Q: The target is holo-[acyl-carrier-protein] synthase from Alkaliphilus metalliredigens: MIKGIGIDIIEIERIARALEKNPRFKERLFTLEENRGFIEKGGHPASIAGVFAAKEAVVKALGTGISNMKWKDIEVLKDSAGKPYIKLHNNALEIAYSKNINEIFISISHSKENAVAQAIAT

The starting nanobody, numbered sequentially along its chain, is: ELQLVESGGGLVQAGGSLTVSCAASGFDFDDYYLHWSRQAPGKERELVATIDLFDDINYADTVKGRFTISRDNAKNTLYLQMNSLKPEDTAMYYCARGFYIDSENKYWGQGTQVTVSG

Folding the sequences together gives this model.
Amino acid sequence: MIKGIGIDIIEIERIARALEKNPRFKERLFTLEENRGFIEKGGHPASIAGVFAAKEAVVKALGTGISNMKWKDIEVLKDSAGKPYIKLHNNALEIAYSKNINEIFISISHSKENAVAQAIAT
Amino acid sequence: ELQLVESGGGLVQAGGSLTVSCAASGFDFDDYYLHWSRQAPGKERELVATIDLFDDINYADTVKGRFTISRDNAKNTLYLQMNSLKPEDTAMYYCARGFYIDSENKYWGQGTQVTVSG
């Protein structure tokens, strides 16, 4: 039933520096809805780092890095209870379909210095 | 269409310098982990230098201090400036992209030959 697993850890300071130095960073990697969510949470680098770690974990769980997949094709959203979930688009969705992946579960956590995310493809 | 095309290889004397470049089309360079690798005849391909989407750079110990990786995102071009070249730097040099540094599946260019004589 498990068809892939991915884990990723990222230093929050790397995200903070990227945000400071490159105004296009958020626009290139995150959807409008993801960015709206960051604003609602005060724009903290820890939250942004967690979402990016989740995207990387999903890429690892899909098991491919060769497609013309974009970071926005892996969308990290929240349900009405605030629980994060994954929505796939375009090439990411096609990869999941070709591997018979029906759902990807994620969990995100962070400390003061690091964000970590896990993805399980079923 | 996704493409990576290396260029700038050639013959150079030991102690000399050379810059190789990698032009990309079909994707945005600043969204990916990018790297240079090399393969000498009869040897395994080895990682030379990496630059990630946060602009963090790492080098193999064998080239540290002599090689510089850089990118120009406006031109979608990756560079490797190679100084103080040694005969053991002779190899086919490849650029590649991936979503993360340890990616099992990377997209590779066709390579450019660098030959260091003397």
């Amino acid at each position: 039933m498990i068809k892939g697993i991915g884990i990723d850890i990222i230093e929050i300071e790397r995200i903070a520096r990227a945000l400071e130095k490159n105004p296009r960073f958020k626009e290139r990697l995150f959807t409008l809805e993801e960015n709206r969510g960051f604003i609602e949470k005060g724009g903290h680098p820890a939250s942004i780092a967690g979402v990016f770690a989740a995207k990387e974990a999903v890429v690892k769980a899909l098991g491919t890095g060769i497609s013309n997949m974009k970071w926005k094709d892996i969308e990290v959203l929240k349900d009405s209870a605030g629980k994060p979930y994954i929505k796939l688009h375009n090439n990411a969705l096609e990869i999941a379909y070709s591997k018979n992946i029906n759902e990807i579960f994620i969990s995100i956590s962070h400390s003061k210095e690091n964000a970590v995310a896990q993805a399980i493809a079923t | 269409e996704l493409q990576l095309v290396e260029s700038g290889g050639g013959l150079v004397q030991a102690g000399g310098s050379l810059t190789v470049s990698c032009a990309a089309s079909g994707f945005d360079f600043d969204d990916y982990y990018l790297h240079w690798s090399r393969q000498a005849p009869g040897k395994e391909r080895e990682l030379v230098a990496t630059i990630d989407l946060f602009d963090d750079i790492n080098y193999a110990d064998t080239v540290k201090g002599r090689f510089t990786i850089s990118r120009d995102n406006a031109k979608n071009t990756l560079y490797l400036q190679m100084n103080s070249l040694k005969p053991e730097d002779t190899a086919m040099y490849y650029c590649a992209r991936g979503f993360y540094i340890d990616s099992e599946n990377k997209y590779w260019g066709q390579g450019t030959q660098v030959t260091v004589s003397g």

A: Every structure and outcome here reflects how a prediction model sees the interface, and none is a laboratory measurement.

Q: What does Tyr32Phe in the binder's CDR1 do?

A: It scores level with the starting design, which remains the parent, the best design so far. Tyr32 hydrogen-bonds to the backbone of target Met69, while phenylalanine, lacking the hydroxyl, only grazes that residue. The bond appears dispensable here.

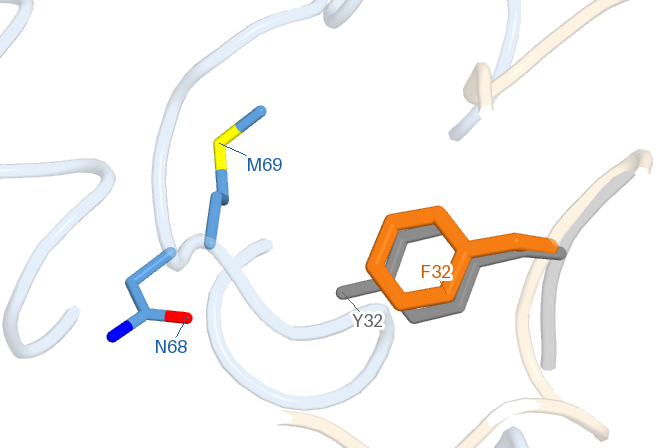
Tyr32Phe beside target Asn68 and Met69, with the old side chain gray, the new one orange and target residues blue. Only one of the repeated predictions is pictured each time, with dashes for its possible hydrogen bonds; only those that persist from model to model count as bonds in the text.

Q: And Phe54Ser, in CDR2?

A: This is expected to hurt greatly. Phe54 nestles among target Ile10, Arg14, Ile15, Ala18, Phe25 and Phe52, and with serine the binder has no reliable placement. A small polar side chain probably cannot fill this largely hydrophobic patch.

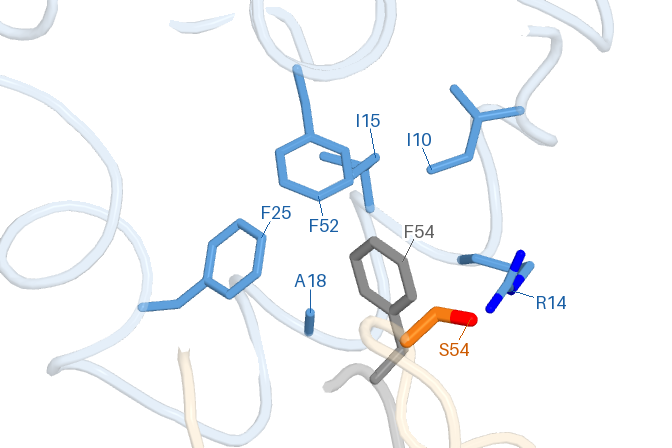
Phe54Ser laid onto the parent's pose, near target Ile15, Phe25 and Phe52.

Q: How does Leu34Met+Phe99Tyr, spanning CDR1 and CDR3, fare?

A: Predicted binding is about the same, so the parent stays. Neither side chain at 34 makes steady contact. Phe99 rests against target Val59, Met69 and Trp71. Tyrosine loses Trp71 but adds hydrogen bonds to target Ser67 and Met69, perhaps an even trade of packing for polar contacts.

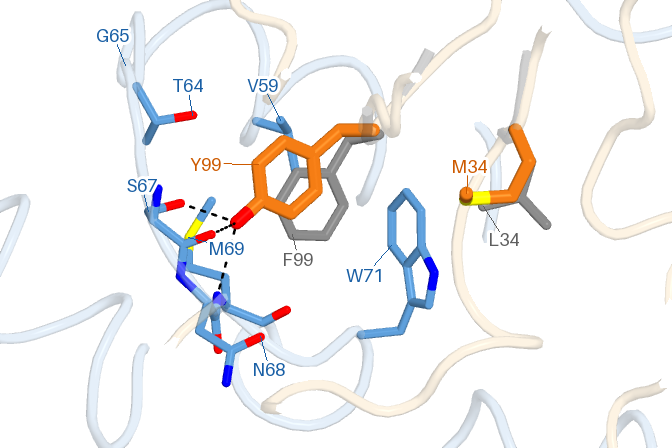
Leu34Met+Phe99Tyr with target Val59, Ser67, Met69 and Trp71.

Q: What about Arg97Ile in CDR3?

A: It roughly ties with the parent and is not kept. A hydrogen bond to the backbone of target Ser67 gives way to packing against target Ile66, which binder Leu2 and Tyr32 now also touch. Losses elsewhere, including binder Asp30's salt bridge to target Arg28, may offset this hydrophobic gain.

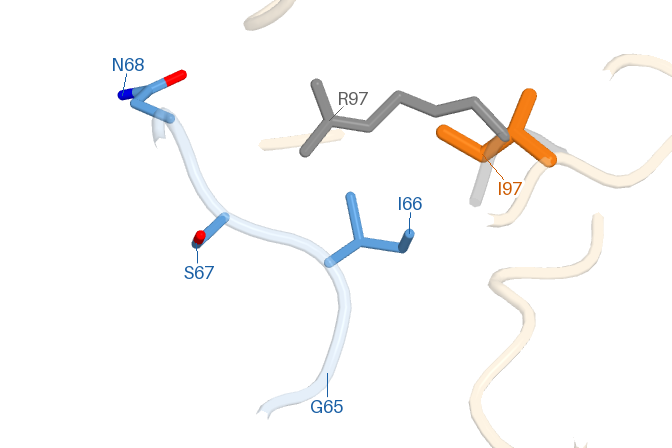
Arg97Ile near target Ile66 and Ser67.

Q: What happens with Leu53Phe+Phe99Asn, in CDR2 and CDR3?

A: The pair scores far below the parent. Leu53 ordinarily touches target Phe52 and Trp71, and binder Phe99 also covers Trp71, but the variant cannot be placed with confidence. A polar amide may suit this hydrophobic surface poorly, though this trial cannot separate the substitutions.

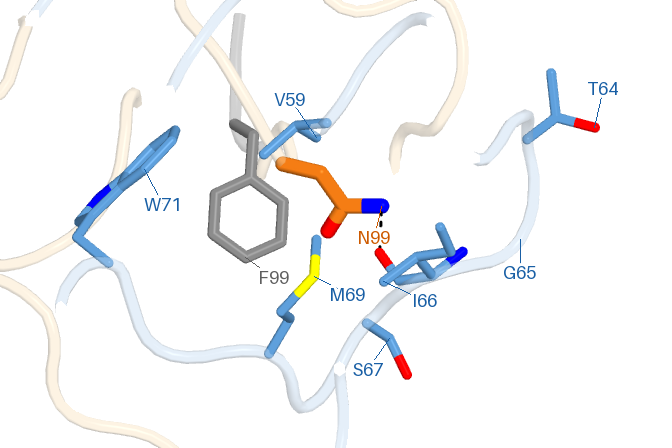
Phe99Asn with target Val59, Met69 and Trp71.

Q: And Leu53Phe alone?

A: It is predicted to bind worse. The ring keeps target Phe52 and Trp71 and reaches Leu29, while binder Tyr33 loses its hydrogen bond to target Glu56. The extra bulk may disturb the neighboring fit. The drop is smaller than the pair's, suggesting that Phe99Asn adds harm of its own.

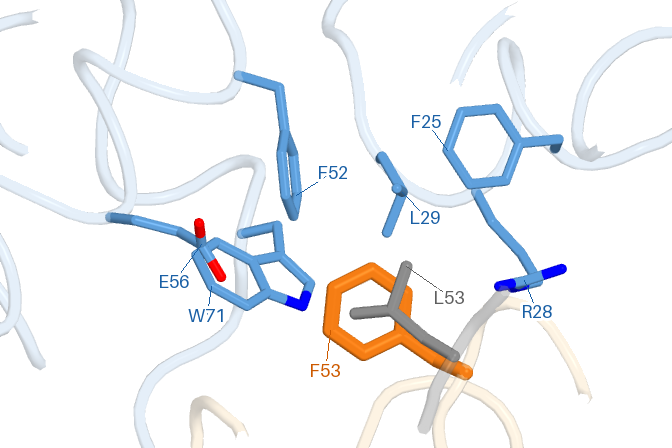
Leu53Phe among target Leu29, Phe52, Glu56 and Trp71.

Q: How about Asp31Ile+Phe99Ile, in CDR1 and CDR3?

A: Together they are expected to hurt. Ile31 exchanges aspartate's salt bridge to target Arg28 for packing on Arg28 and Leu29, and still holds target Trp71. Ile99 makes no lasting contact, and the binder shifts. Losing the ring at 99 is a plausible cause, but neither substitution is isolated.

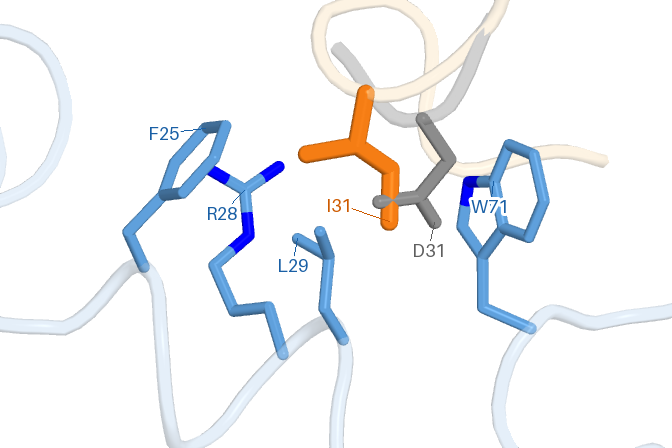
Asp31Ile beside target Arg28, Leu29 and Trp71.

Q: What comes of Asp31Tyr+Ile101Glu, in the same two loops?

A: This design is predicted to bind far better and becomes the parent. Tyr31 lies against target Asn22, Phe25, Arg28 and Leu29, keeping the backbone hydrogen bond to Trp71. Binder Tyr32 moves its hydrogen bond from target Met69 to Trp71 and packs there too.

Binder positions 30 and 31 both give up salt bridges to target Arg28, so broad aromatic packing seems worth more than those charge pairs. Position 101 has no stable contact before or after, which points toward Tyr31 without proving it responsible.

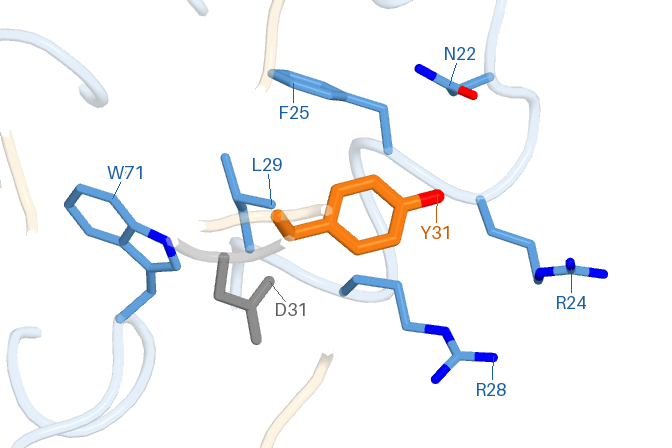
Asp31Tyr with target Asn22, Phe25, Arg28 and Leu29.

Q: On that parent, what does Asn105Ile in CDR3 do?

A: It is expected to help, and it is carried forward. Asn105 hydrogen-bonds to the backbone of target Gly63 and Gly65 and touches Thr64 and Ile66. Isoleucine gives up those bonds but packs along target Gly63, Thr64 and Gly65 and reaches Val59, Leu62, Met69 and Ile95, a hydrophobic group that likely suits it. Nearby, binder Lys106 gains a backbone hydrogen bond with target Ser67, and framework Trp108 meets target Ile66.

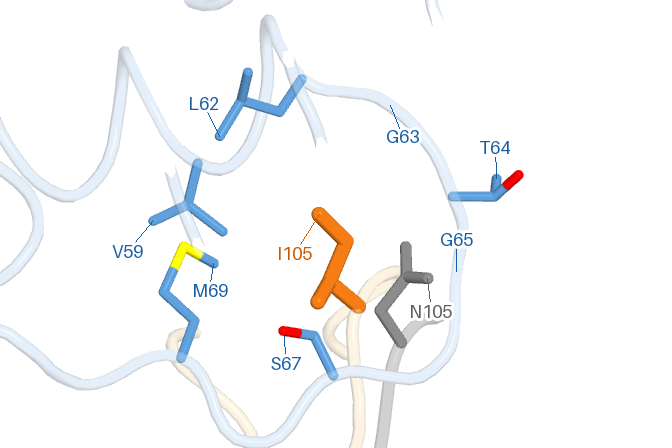
Asn105Ile among target Val59, Leu62, Gly63 and Met69.

Q: And its neighbor, with Glu104His?

A: No real change is predicted, and the parent stands. Both residues touch target Thr64 and pair backbone to backbone with Gly65, interactions that need no negative charge.

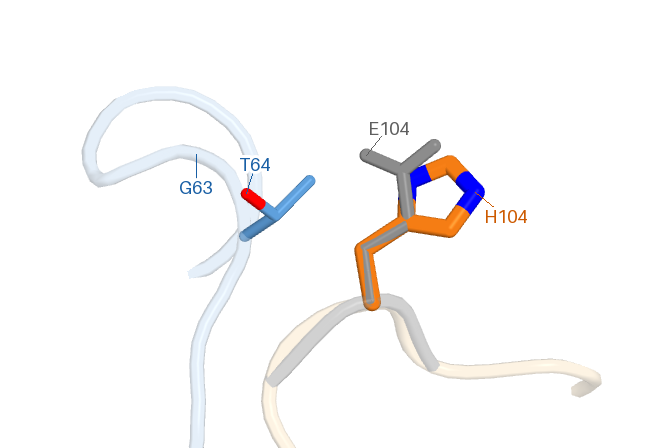
Glu104His beside target Gly63 and Thr64.

Q: What about Ile105Glu+Lys106Thr, also in CDR3?

A: Binding is predicted to be far worse. The parent seats Ile105 among hydrophobic residues and pairs the Lys106 backbone with target Gly65 and Ser67, whereas the variant finds no dependable pose. Burying a charge at 105 is probably costly, although Thr106 may contribute.

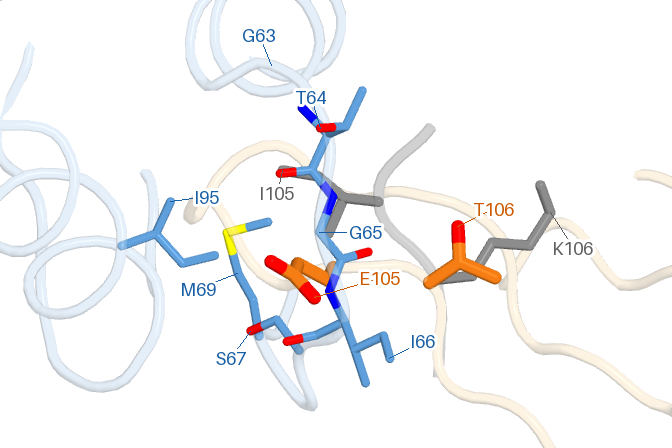
Ile105Glu+Lys106Thr laid onto the parent's pose, near target Gly65, Ser67, Met69 and Ile95.

Q: How does Phe99Trp compare?

A: It scores far below the parent. Tryptophan touches the same target residues as phenylalanine: Val59, Met69, Lys70 and Trp71. However, binder Glu104 lets go of target Thr64 and Gly65, and binder Tyr32 of target Lys70. The larger ring may displace its neighbors, even though binder Tyr33 regains its bond to target Glu56.

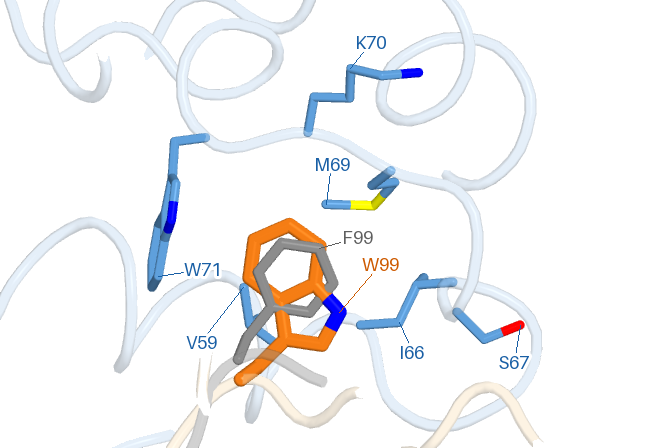
Phe99Trp among target Val59, Met69, Lys70 and Trp71.

Q: What if Tyr31Asp restores the starting residue?

A: That is expected to hurt badly. Aspartate holds target Trp71 but loses the packing on Asn22, Phe25, Arg28 and Leu29. The binder shifts, and its Asp28 switches salt-bridge partners from target Arg28 to Lys70. Because Glu101 stays in place, this trial isolates the value of Tyr31.

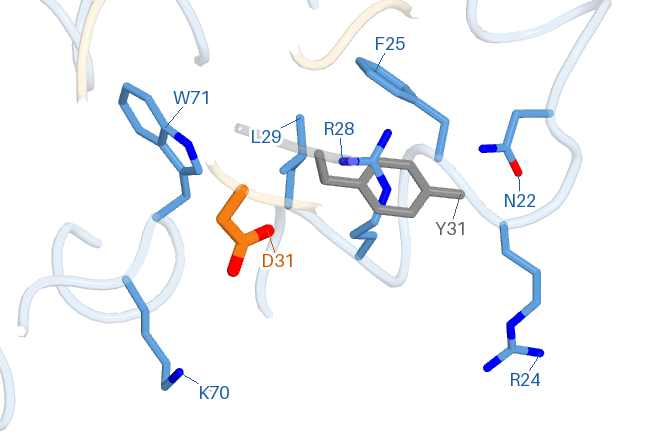
Tyr31Asp with target Phe25, Arg28, Lys70 and Trp71.

Q: And Tyr32Trp+Glu104Asp, in CDR1 and CDR3?

A: The combination is predicted to bind much worse. Trp32 still lies against target Lys70 and Trp71 but lacks tyrosine's hydrogen bond to the Trp71 backbone. The shorter Asp104 only skims target Gly63 and Thr64, and binder Ile105 loses target Val59 and Leu62. Either substitution could be responsible.

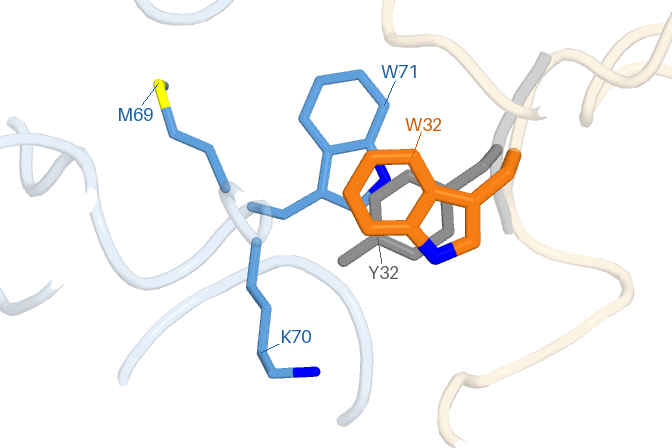
Tyr32Trp beside target Met69, Lys70 and Trp71.

Q: What does Tyr31His give?

A: A design that scores far below the parent. Histidine retains the backbone hydrogen bond to target Trp71, but in a shifted pose it touches Lys70 instead of the patch around Phe25. A smaller, more polar ring apparently cannot stand in for tyrosine.

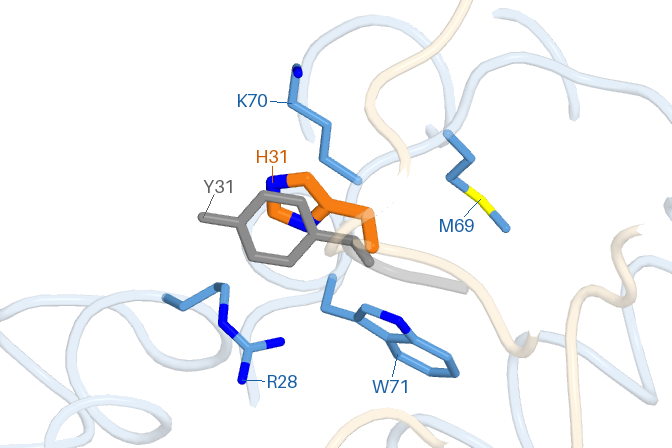
Tyr31His with the parent laid onto the new pose, near target Arg28, Lys70 and Trp71.

Q: And Tyr31Lys?

A: It too is expected to hurt greatly. No trustworthy pose emerges, so lysine's contacts are unknown. A flexible cation probably replaces the ring's packing poorly, and target Arg28 may repel it.

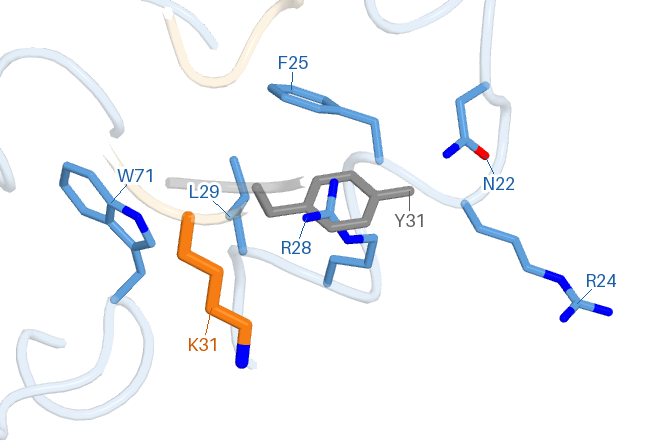
Tyr31Lys near target Arg24, Phe25, Arg28 and Leu29.

Q: How does Gly26Ala+Tyr107Trp, in CDR1 and CDR3, turn out?

A: It is predicted to bind far worse. Position 26 still only brushes target Lys70, and 107 still sits against target Ser67 and Asn68, so their own contacts do not explain the drop. Binder Ile105 loses target Val59 and Gly65, hinting at an indirect effect of one or both substitutions.

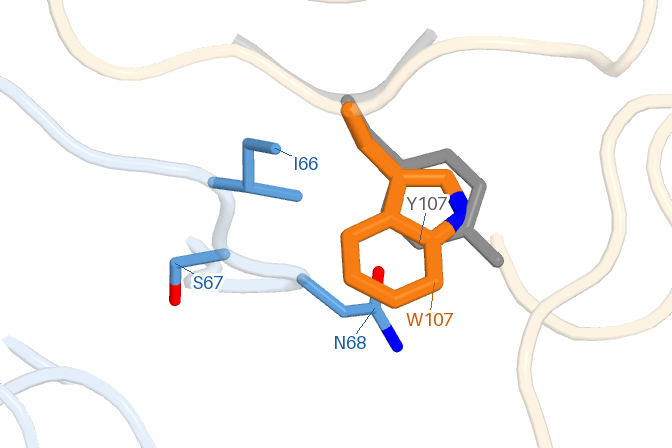
Tyr107Trp beside target Ile66, Ser67 and Asn68.

Q: What about Asp30Ser in CDR1?

A: The variant scores far below the parent. Asp30 has no persistent target contact, and serine merely grazes target Arg28. Yet binder Tyr31 loses target Phe25, and binder Tyr32 loses both its packing on target Lys70 and its bond to the Trp71 backbone. Aspartate may help hold the loop in a shape that presents both tyrosines.

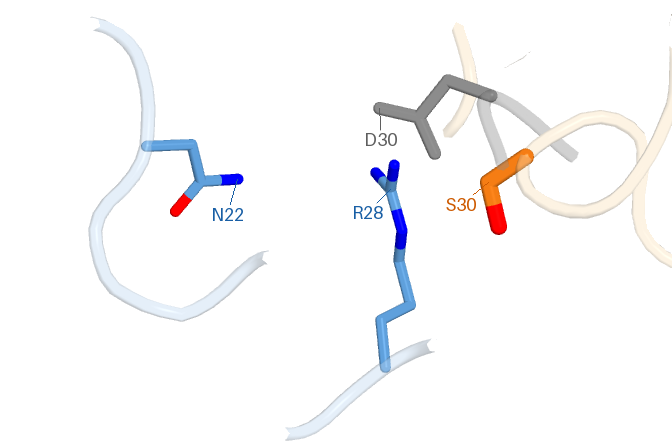
Asp30Ser near target Asn22 and Arg28.

Q: Which design comes out best overall?

A: The one carrying Asp31Tyr+Ile101Glu+Asn105Ile, which is predicted to bind far better than the start and has a confidently modelled interface: ELQLVESGGGLVQAGGSLTVSCAASGFDFDYYYLHWSRQAPGKERELVATIDLFDDINYADTVKGRFTISRDNAKNTLYLQMNSLKPEDTAMYYCARGFYEDSEIKYWGQGTQVTVSG

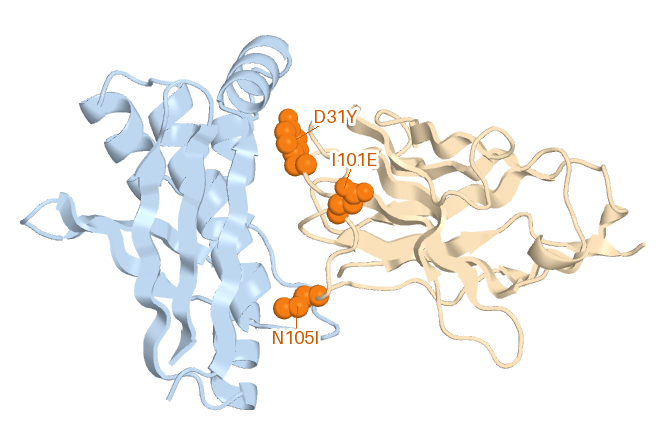
The whole final complex, with the target pale blue, the binder pale orange and the side chains of Asp31Tyr+Ile101Glu+Asn105Ile as orange spheres.

Q: What does this target want from a binder?

A: The predictions favor well-fitted aromatic and aliphatic side chains on its hydrophobic patches. That means tyrosine at binder position 31 against target Phe25, Arg28 and Leu29, and phenylalanine at 54 against target Ile15, Phe25 and Phe52. In CDR3, it means phenylalanine at 99 against target Val59, Met69 and Trp71, with tyrosine apparently tolerated, and isoleucine at 105 beside target Leu62 and Ile95.

Around these, the favored design keeps Leu53, Tyr32 and the seemingly idle Asp30. Its CDR2 aspartates pair with target Arg14 and Lys21, though no trial tests them, and its CDR3 backbone bonds to target Gly65 and Ser67.

The predictions disfavor aspartate, histidine or lysine at 31, serine at 30 or 54, and probably a charge at 105. They also disfavor extra bulk at 53 and 99, where a larger side chain keeps its own contacts while other binder residues lose theirs.